# Fitting an antibody to a DUF2442 domain-containing protein

The site on this DUF2442 domain-containing protein from Chloroflexota poses a mixed chemical problem: exposed hydrophobic side chains lie among acidic loops and a helix bearing positive charges. A binder must cover the greasy patches without stranding nearby charges away from water or a partner.

Target sequence: MAIFIDPVAVEPRNGYRIWVRYEDGVEGELDLSHLAGEGVFKAWDDRAFFEGVHINEEGGCVSWGCPPGSDMELDVAPDTGYARLLGITRERISAMSDEDEFFAAVEQAQRARKLAVNA

Starting antibody Fv: VH: QVQLQESGPGLVKPSQTLSLTCSFSGFSRYKGRVSIGWIRQPSGKGLEWLAHIEYDDDKSYNPSLKSRLTISKDTSKNQVSLKITSVTAADTAVYFCARLYVNIKVFSSWGQGTLVTVSS VL: DIQMTQSTSSLSASVGDRVTITCRASQSINNDLNWYQQKPGKAVKLLIYWASLLASGVPSRFSGSGSGTDYTLTISSLQQEDFATYFCQQSDELPWTFGQGTKLEIK

This is the structural model for those sequences.
């Protein structure tokens, strides 16, 4: 956990996309199709299950609840979603092995966002 | 969502040490990696930043009180403590703890505050 | 230390009014300006950060603007729940400092 900013709203979109808003107002669409059909994410083959996406307020994450036949919640990491909405590519995030590198990238993207807002 | 609650002694005698605790709860994924600041407000007056501790234990103190302040974190208990030594009547205030978003430098969630009165 | 000045300490208004609260810094603060709302007995609430960005869950009738040393908070159509004290705060340099507050009262 690197960024300590929580998702506060989510809505399903077509395909395997979701719209997410974070507590500081960062928002946008995330394409999750790279996960679809793999492992526990086979549960998304059921469109109604995918559209049941919500904020798990206890865990502070984007969640679908427990898939049929599982006692474990299906969720996605909120910090990587936030970084992607700031424009840090999924490929770049997955290549990071150091939490400090991730913090620095998010901090840099937030500074760029502030400059854009102030311009 | 992170919830914060201050606890303190209510009443402290002059020259003693004031000890405050901020307990935070909510999303378990934080595992105590929360940044917390302390702000106080004397009755009918404005807000004064006192100190904050970042998730990586970096600490900052208001220089006007720095020699009297100590901030510390107990991640196993999800608590941040503030101590103020040698208190006087000027330290009578409502004390707030608040979650700090370090990257944007803002106090996002605040506790309700706890009143501390310094009186003999 | 950067001094933050809210020139109006108290303001009377009616529901539906447009309200503007001002805040001035003693030096340029590069839009590192936050706005907070305080009601008696309640936790302080973040409204605006970076001078103009709404925190999540804050109604769109709130807006912030300004740059350099001069900043404003605007409530476009005042609601019953908006009667409170409003503080600006700079986070450009330590010690972080607050304005003295502007109390918004029902007329």
């Amino acid at each position: 956990m690197a960024i300590f900013i929580d998702p506060v709203a989510v809505e399903p979109r077509n395909g395997y996309r979701i719209w997410v808003r974070y507590e500081d107002g960062v928002e946008g669409e995330l394409d999750l199709s790279h996960l679809a059909g793999e492992g526990v994410f086979k549960a998304w083959d059921d469109r109604a299950f995918f559209e049941g996406v919500h904020i798990n307020e206890e865990g502070g994450c984007v969640s679908w609840g427990c898939p049929p036949g599982s006692d474990m919640e299906l969720d996605v990491a909120p910090d990587t979603g936030y970084a992607r909405l700031l424009g840090i590519t999924r490929e770049r995030i997955s290549a990071m092995s150091d939490e400090d590198e991730f913090f620095a990238a998010v901090e840099q993207a937030q500074r760029a966002r502030k400059l854009a807002v102030n311009a | 969502q992170v919830q914060l609650q201050e606890s303190g002694p209510g009443l402290v005698k002059p020259s003693q040490t004031l000890s405050l605790t901020c307990s935070f709860s909510g999303f378990s994924r934080y595992k105590g990696r929360v940044s917390i600041g302390w702000i106080r407000q004397p009755s009918g007056k404005g807000l004064e930043w006192l100190a904050h501790i970042e998730y990586d234990d970096d600490k900052s103190y208001n220089p006007s009180l720095k020699s009297r302040l100590t901030i510390s974190k107990d991640t196993s208990k999800n608590q941040v403590s503030l101590k103020i030594t040698s208190v006087t009547a000027a330290d009578t205030a409502v004390y707030f703890c608040a979650r700090l978003y370090v990257n944007i430098k803002v106090f996002s969630s605040w506790g309700q505050g706890t009143l501390v009165t310094v009186s003999s | 230390d950067i001094q933050m000045t809210q020139s109006t300490s108290s303001l009377s208004a009616s529901v539906g009014d447009r309200v503007t609260i001002t805040c001035r810094a003693s030096q340029s603060i590069n839009n590192d300006l936050n706005w907070y709302q305080q009601k008696p007995g309640k936790a302080v609430k973040l409204l605006i950060y970076w001078a103009s960005l709404l925190a999540s869950g804050v109604p769109s009738r709130f807006s912030g603007s300004g740059s350099g040393t001069d900043y404003t908070l605007t409530i476009s159509s005042l609601q019953q729940e908006d009667f409170a004290t409003y503080f600006c705060q700079q986070s450009d340099e330590l010690p972080w400092t607050f304005g003295q507050g502007t109390k918004l009262e029902i007329k």

All structures and outcomes are computed rather than measured, with each effect judged by comparing the scores of predicted interfaces. H: and L: mark the antibody's heavy and light chains, target residues have no prefix, and numbering is sequential along each chain. Each mutant is built on and compared with the parent sequence, the best design so far.

## H:Tyr30→Phe/H:Tyr101→Leu

Q: H:Tyr30 touches Phe4 and hydrogen-bonds to Asp6, while H:Tyr101 touches Ile5 and hydrogen-bonds to Glu23. What happens with phenylalanine and leucine in their places?

A: Predicted binding is about the same, and the parent sequence stays. H:Phe30 still meets Phe4 and Asp6, and H:Leu101 meets Ile5. Both hydrogen bonds disappear, so packing may suffice in this combination.

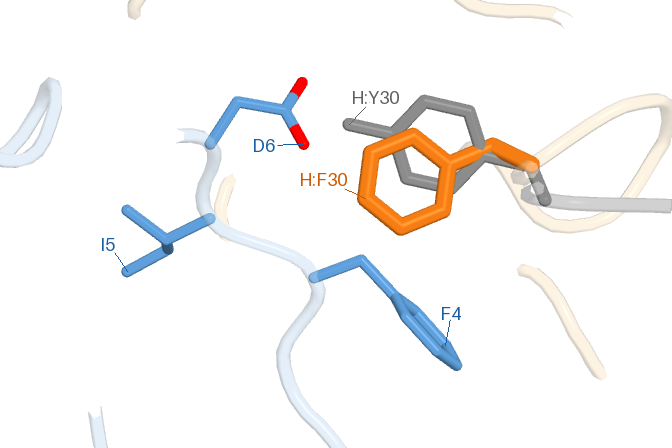
H:Tyr30→Phe beside Phe4, Ile5 and Asp6, with the old side chain gray, the new one orange and target residues blue. In every panel, a dashed line is a polar contact in that particular model; a bond that most other predictions lack is treated as absent in the text.

## H:Arg99→Trp/L:Ser56→Ile

Q: H:Arg99 forms salt bridges with Asp6 and Glu23 and bonds to the Phe4 backbone. L:Ser56 shares a backbone hydrogen bond with Glu23. How do tryptophan and isoleucine compare?

A: The mutant is a poorer predicted binder, with no reliable pose. Losing a positive charge between two acids is a plausible cause, though neither replacement is tested alone.

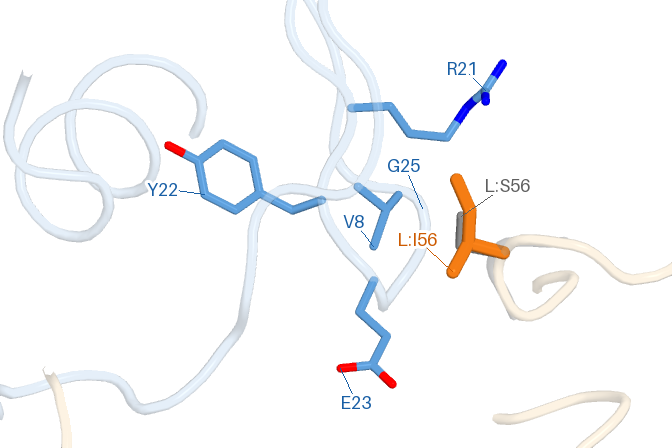
L:Ser56→Ile overlaid on the parent's pose, near Arg21 and Glu23.

## H:Arg29→Asn/H:Tyr30→Phe

Q: H:Arg29 pairs with Asp6, bonds to the Gly60 backbone and rests on Pro78. What if it becomes asparagine while H:Tyr30, another partner of Asp6, becomes phenylalanine?

A: The result is a predicted loss, and the new contacts are uncertain. Removing both a charge and a hydroxyl probably leaves Asp6 poorly satisfied.

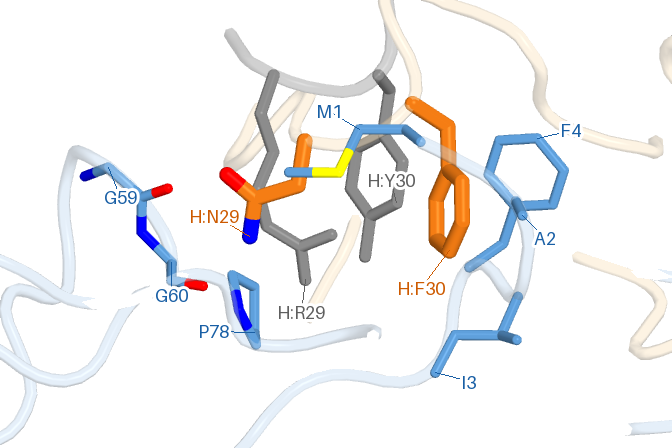
H:Arg29→Asn/H:Tyr30→Phe overlaid on the parent's pose, near Phe4, Gly60 and Pro78.

## H:Tyr101→Lys

Q: H:Tyr101 lies against Ile5 and Glu23. What does lysine do here?

A: This mutant is predicted to bind more weakly and cannot be placed reliably. Lysine could in principle pair with Glu23, but it probably covers Ile5 less well than a ring or leucine does.

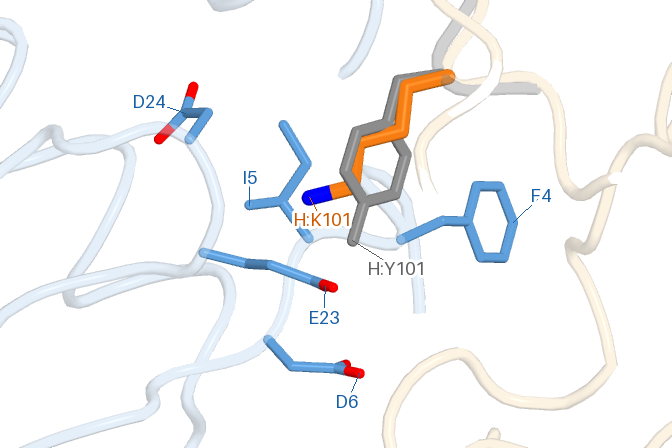
H:Tyr101→Lys overlaid on the parent's pose, near Ile5, Glu23 and Asp24.

## H:Arg29→Lys/H:Tyr30→Phe

Q: H:Arg29 and H:Tyr30 both engage Asp6. What follows when lysine keeps the charge of the first and phenylalanine the ring of the second?

A: The pair is inferior by the score, and its geometry is unresolved. Lysine may lack arginine's spread of hydrogen bonds, but the missing tyrosine hydroxyl could equally be responsible.

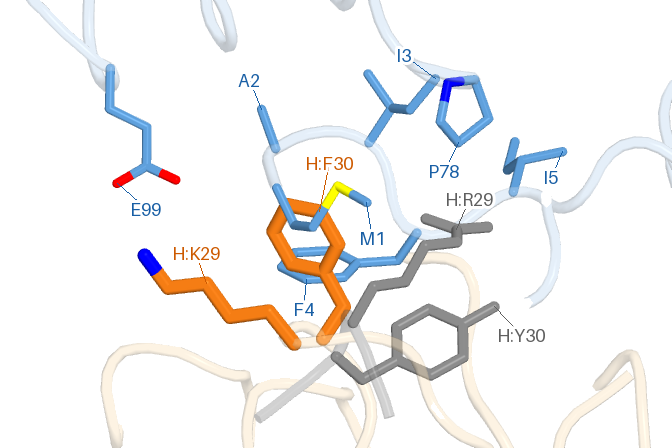
H:Arg29→Lys/H:Tyr30→Phe overlaid on the parent's pose, near Phe4, Ile5 and Pro78.

## H:Arg33→Leu/L:Trp50→Glu

Q: H:Arg33 leans on Phe4, and L:Trp50 lies across Gln110, Arg113 and Lys114. How do leucine and glutamate fare?

A: Together they are predicted to destabilize the complex, and no dependable pose emerges. Glutamate matches the helix's charge but probably cannot replace the broad indole surface. The leucine's share is unknown.

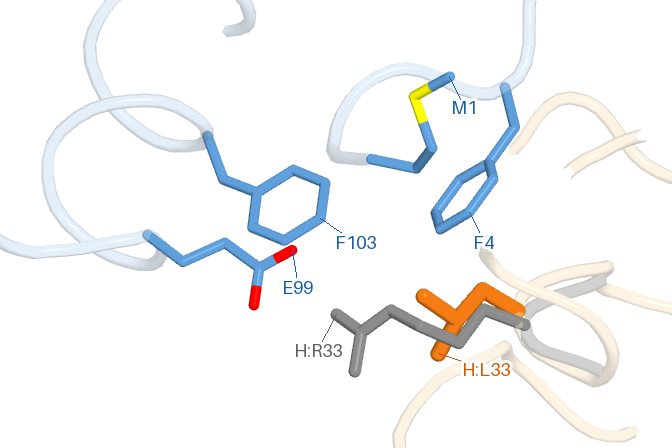
H:Arg33→Leu overlaid on the parent's pose, near Met1, Phe4 and Phe103.

## H:Tyr30→Phe

Q: H:Tyr30 contacts Phe4 and hydrogen-bonds to Asp6. What is the effect of removing only its hydroxyl?

A: Predicted binding weakens, leaving the pose uncertain. The bond to Asp6 seems useful, and this replacement could account for the losses in both H:Arg29 mutants above. Yet it is tolerated alongside H:Tyr101→Leu, a difference the contacts do not explain.

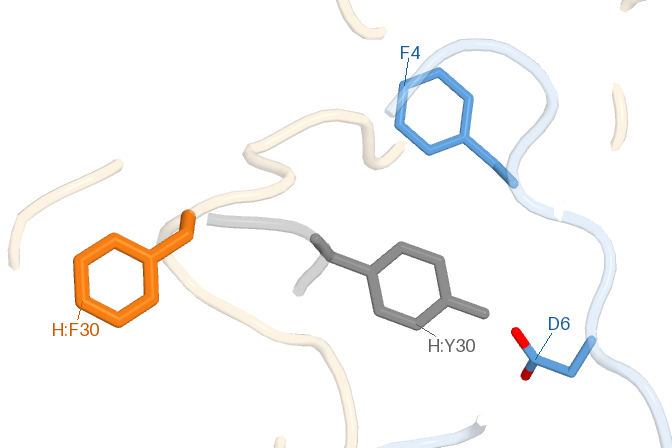
H:Tyr30→Phe overlaid on the parent's pose, near Phe4 and Asp6.

## H:Arg33→Phe/L:Asp32→Tyr

Q: H:Arg33 touches Phe4, and L:Asp32 forms a salt bridge with Lys114. What if both become aromatic?

A: A predicted loss follows, without a trustworthy structure. Tyrosine cannot supply the negative charge facing Lys114, which may matter, although either replacement could be at fault.

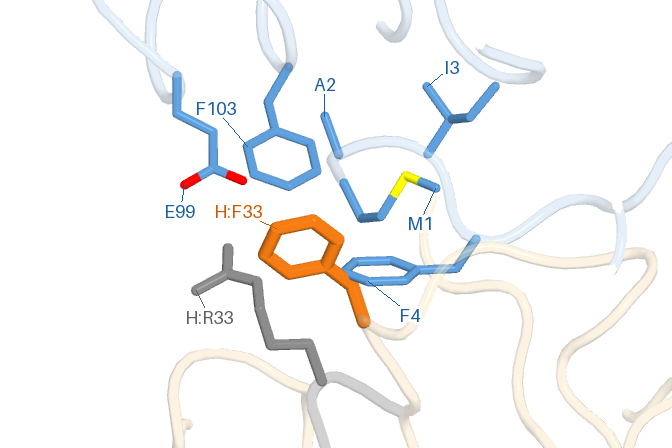
H:Arg33→Phe overlaid on the parent's pose, near Met1, Phe4 and Phe103.

## L:Trp50→Tyr

Q: L:Trp50 spans Gln110, Arg113 and Lys114. How does the smaller ring of tyrosine compare?

A: Tyrosine is inferior by the score. Its contacts are uncertain, but the result suggests that these long helical side chains favor tryptophan's wider face.

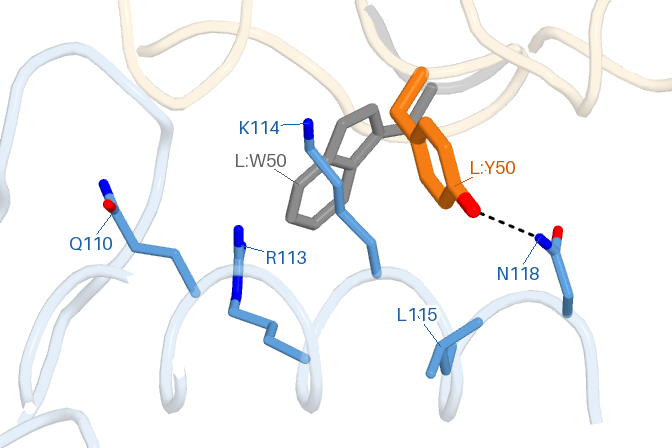
L:Trp50→Tyr beside Gln110, Arg113 and Lys114.

## L:Tyr49→Arg/L:Trp50→Glu

Q: L:Tyr49 hydrogen-bonds to Arg113 and the Asp24 backbone, next to L:Trp50 on the helix. What happens when charges replace both rings?

A: The mutant is predicted to bind more weakly, with no well-defined placement. Any new charge pairing apparently fails to repay the lost aromatic packing and hydrogen bonds.

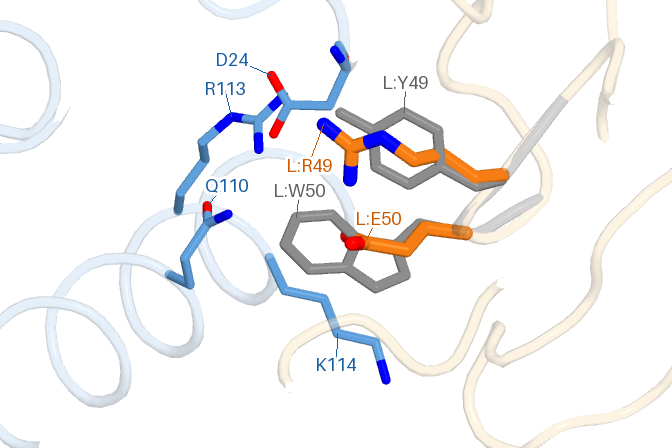
L:Tyr49→Arg/L:Trp50→Glu overlaid on the parent's pose, near Asp24, Arg113 and Lys114.

## L:Asp32→Tyr/L:Leu54→Asp

Q: L:Asp32 pairs with Lys114, whereas L:Leu54 only grazes Asp24 and Gly25. What do tyrosine and aspartate bring?

A: They make a poorer predicted binder whose pose is unclear. Both mutants carrying L:Asp32→Tyr lose ground, which points to the salt bridge without isolating it.

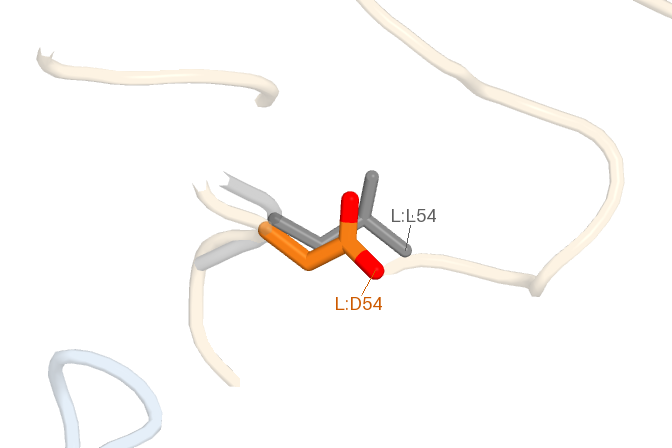
L:Leu54→Asp overlaid on the parent's pose, with no target residue close enough to draw.

## H:Tyr101→Phe/L:Asn31→Ser

Q: H:Tyr101 covers Ile5 and bonds to Glu23, while L:Asn31 touches and bonds to Asn118. What comes of trimming them to phenylalanine and serine?

A: This mutant is predicted to bind more tightly and becomes the parent sequence. H:Phe101 gives up the hydrogen bond but contacts Ile5, Glu23 and now Asp24, and L:Ser31 keeps a bond to Asn118. The ring may matter more than its hydroxyl, though either replacement could supply the gain.

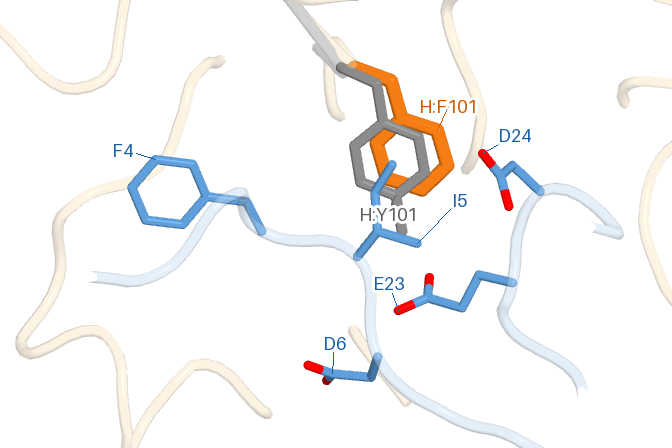
H:Tyr101→Phe beside Ile5, Glu23 and Asp24.

## H:Phe101→Trp/L:Ser56→Lys

Q: H:Phe101 sits against Ile5, Glu23 and Asp24, and L:Ser56 touches Glu23 and now bonds to Arg21. How do the larger tryptophan and lysine fare?

A: They are predicted to destabilize the complex, and their contacts cannot be assigned. Tryptophan may crowd its site, or Arg21 may repel the lysine.

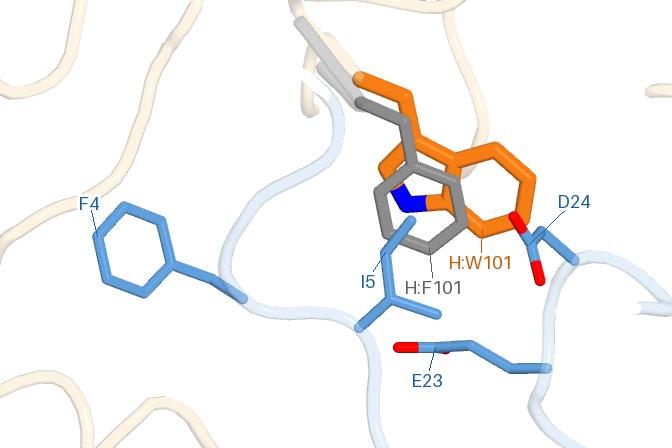
H:Phe101→Trp beside Ile5, Glu23 and Asp24.

## H:Arg29→Tyr/H:Tyr30→Glu

Q: H:Arg29 now bridges Asp6 and Asp79, while H:Tyr30 rests on Phe4 and bonds to Asp6 and the Ile5 backbone. What if they become tyrosine and glutamate?

A: The predicted loss is large, and no credible pose remains. Removing a positive charge and adding a negative one beside these aspartates probably turns attraction into repulsion.

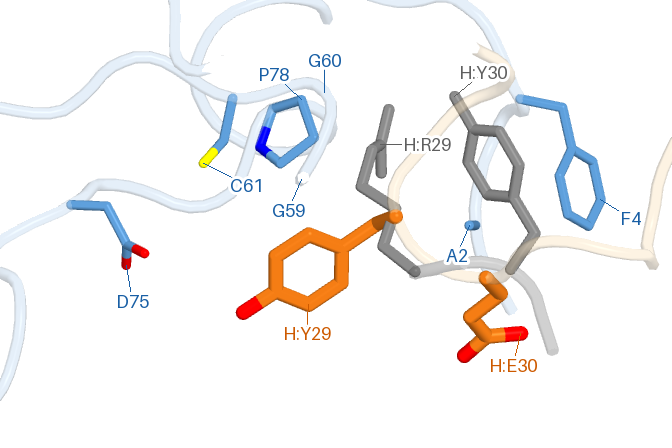
H:Arg29→Tyr/H:Tyr30→Glu beside Phe4, Gly60 and Pro78.

## H:Ile104→Leu/L:Ser52→Lys

Q: H:Ile104 only brushes Asp24 and Gln110, and L:Ser52 hardly reaches Val117. What do leucine and lysine change?

A: The mutant is a far better predicted binder and becomes the parent sequence. H:Leu104 settles against Asp24 and L:Lys52 against Val117, while the unchanged H:Asn103 gains contact with Glu107 and a hydrogen bond to Gln110. Leucine's different branching may reseat the loop, and lysine's long chain adds reach, but their contributions cannot be separated.

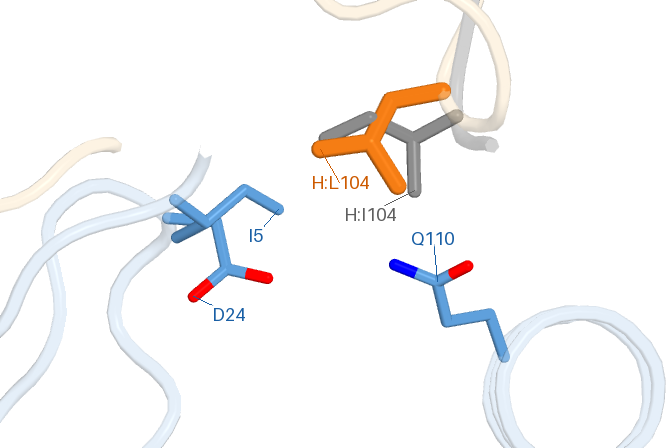
H:Ile104→Leu beside Ile5, Asp24 and Gln110.

## L:Tyr49→Trp/L:Ser56→Ile

Q: L:Tyr49 bonds to Arg113 and the Asp24 backbone, and L:Ser56 to Arg21 and the Glu23 backbone. How do tryptophan and isoleucine compare?

A: By the score, they are inferior. L:Trp49 still touches Asp24 and L:Ile56 meets Arg21 and Glu23, but the hydrogen bonds vanish. H:Tyr30 gains a bond to Asp79, while H:Arg29 loses its bond to Ile5, H:Asn103 its bond to Gln110 and L:Lys52 its contact with Val117. Bulk seems a poor substitute for polar partners here.

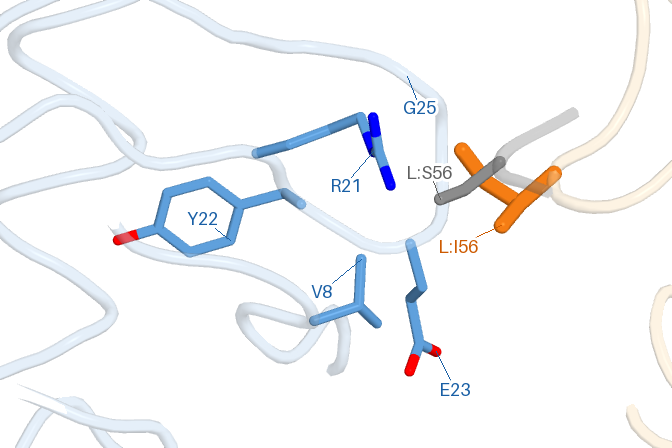
L:Ser56→Ile beside Val8, Arg21 and Glu23.

## L:Ala55→Met

Q: L:Ala55 makes only glancing contact with Glu23. What does methionine do?

A: It is predicted to stabilize the complex and is kept. L:Met55 lies along Glu23 and Asp24, probably filling space that alanine leaves open. L:Ser56 gains packing against Arg21 and H:Gln1 a backbone bond to Glu57, although H:Ser28 loses a bond to Glu58 and H:Arg29 gives up its Ile5 bond and Gly60 packing.

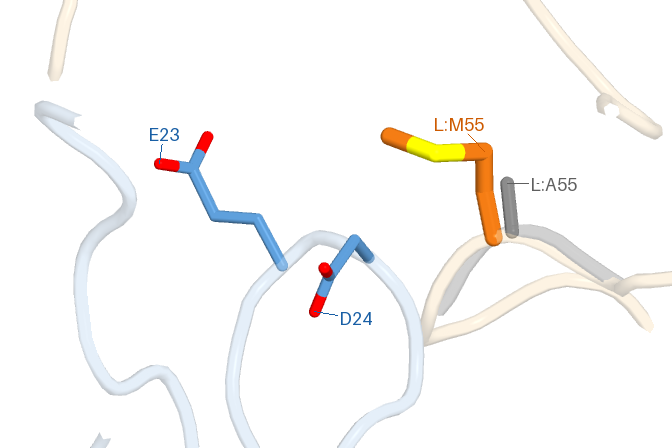
L:Ala55→Met beside Glu23 and Asp24.

## The resulting design

The best design carries H:Tyr101→Phe/H:Ile104→Leu/L:Asn31→Ser/L:Ser52→Lys/L:Ala55→Met. It is far superior to the start by the score, and its interface is predicted with confidence.

Final sequence: VH: QVQLQESGPGLVKPSQTLSLTCSFSGFSRYKGRVSIGWIRQPSGKGLEWLAHIEYDDDKSYNPSLKSRLTISKDTSKNQVSLKITSVTAADTAVYFCARLFVNLKVFSSWGQGTLVTVSS VL: DIQMTQSTSSLSASVGDRVTITCRASQSINSDLNWYQQKPGKAVKLLIYWAKLLMSGVPSRFSGSGSGTDYTLTISSLQQEDFATYFCQQSDELPWTFGQGTKLEIK

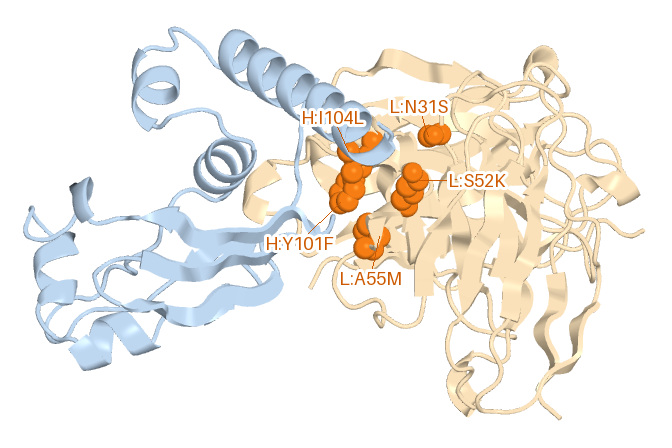
The whole final complex, with the target pale blue, the binder pale orange and side chains that differ from the start as orange spheres.

## What this target wants

Around Phe4 and the acidic loops, the predictions favor positive charges interleaved with rings: H:Arg29 facing Asp6 and Asp79, H:Arg99 facing Glu23, H:Tyr30 covering Phe4 while bonding to Asp6, and H:Phe101 on Ile5. Along the helix, they favor the broad ring of L:Trp50 and an acid, L:Asp32, opposite Lys114. L:Tyr49 and L:Ser56 appear best kept as hydrogen-bonding residues.

Where contact is marginal, the predictions favor the added reach or altered shape of L:Met55 and, as a pair, H:Leu104 and L:Lys52. They disfavor trading interface rings for charges, shrinking L:Trp50, placing an acid near Asp6, and exchanging salt bridges or hydrogen bonds for bulk. The advice on the arginines, L:Asp32, L:Tyr49 and L:Ser56 is less certain, because it rests on paired replacements.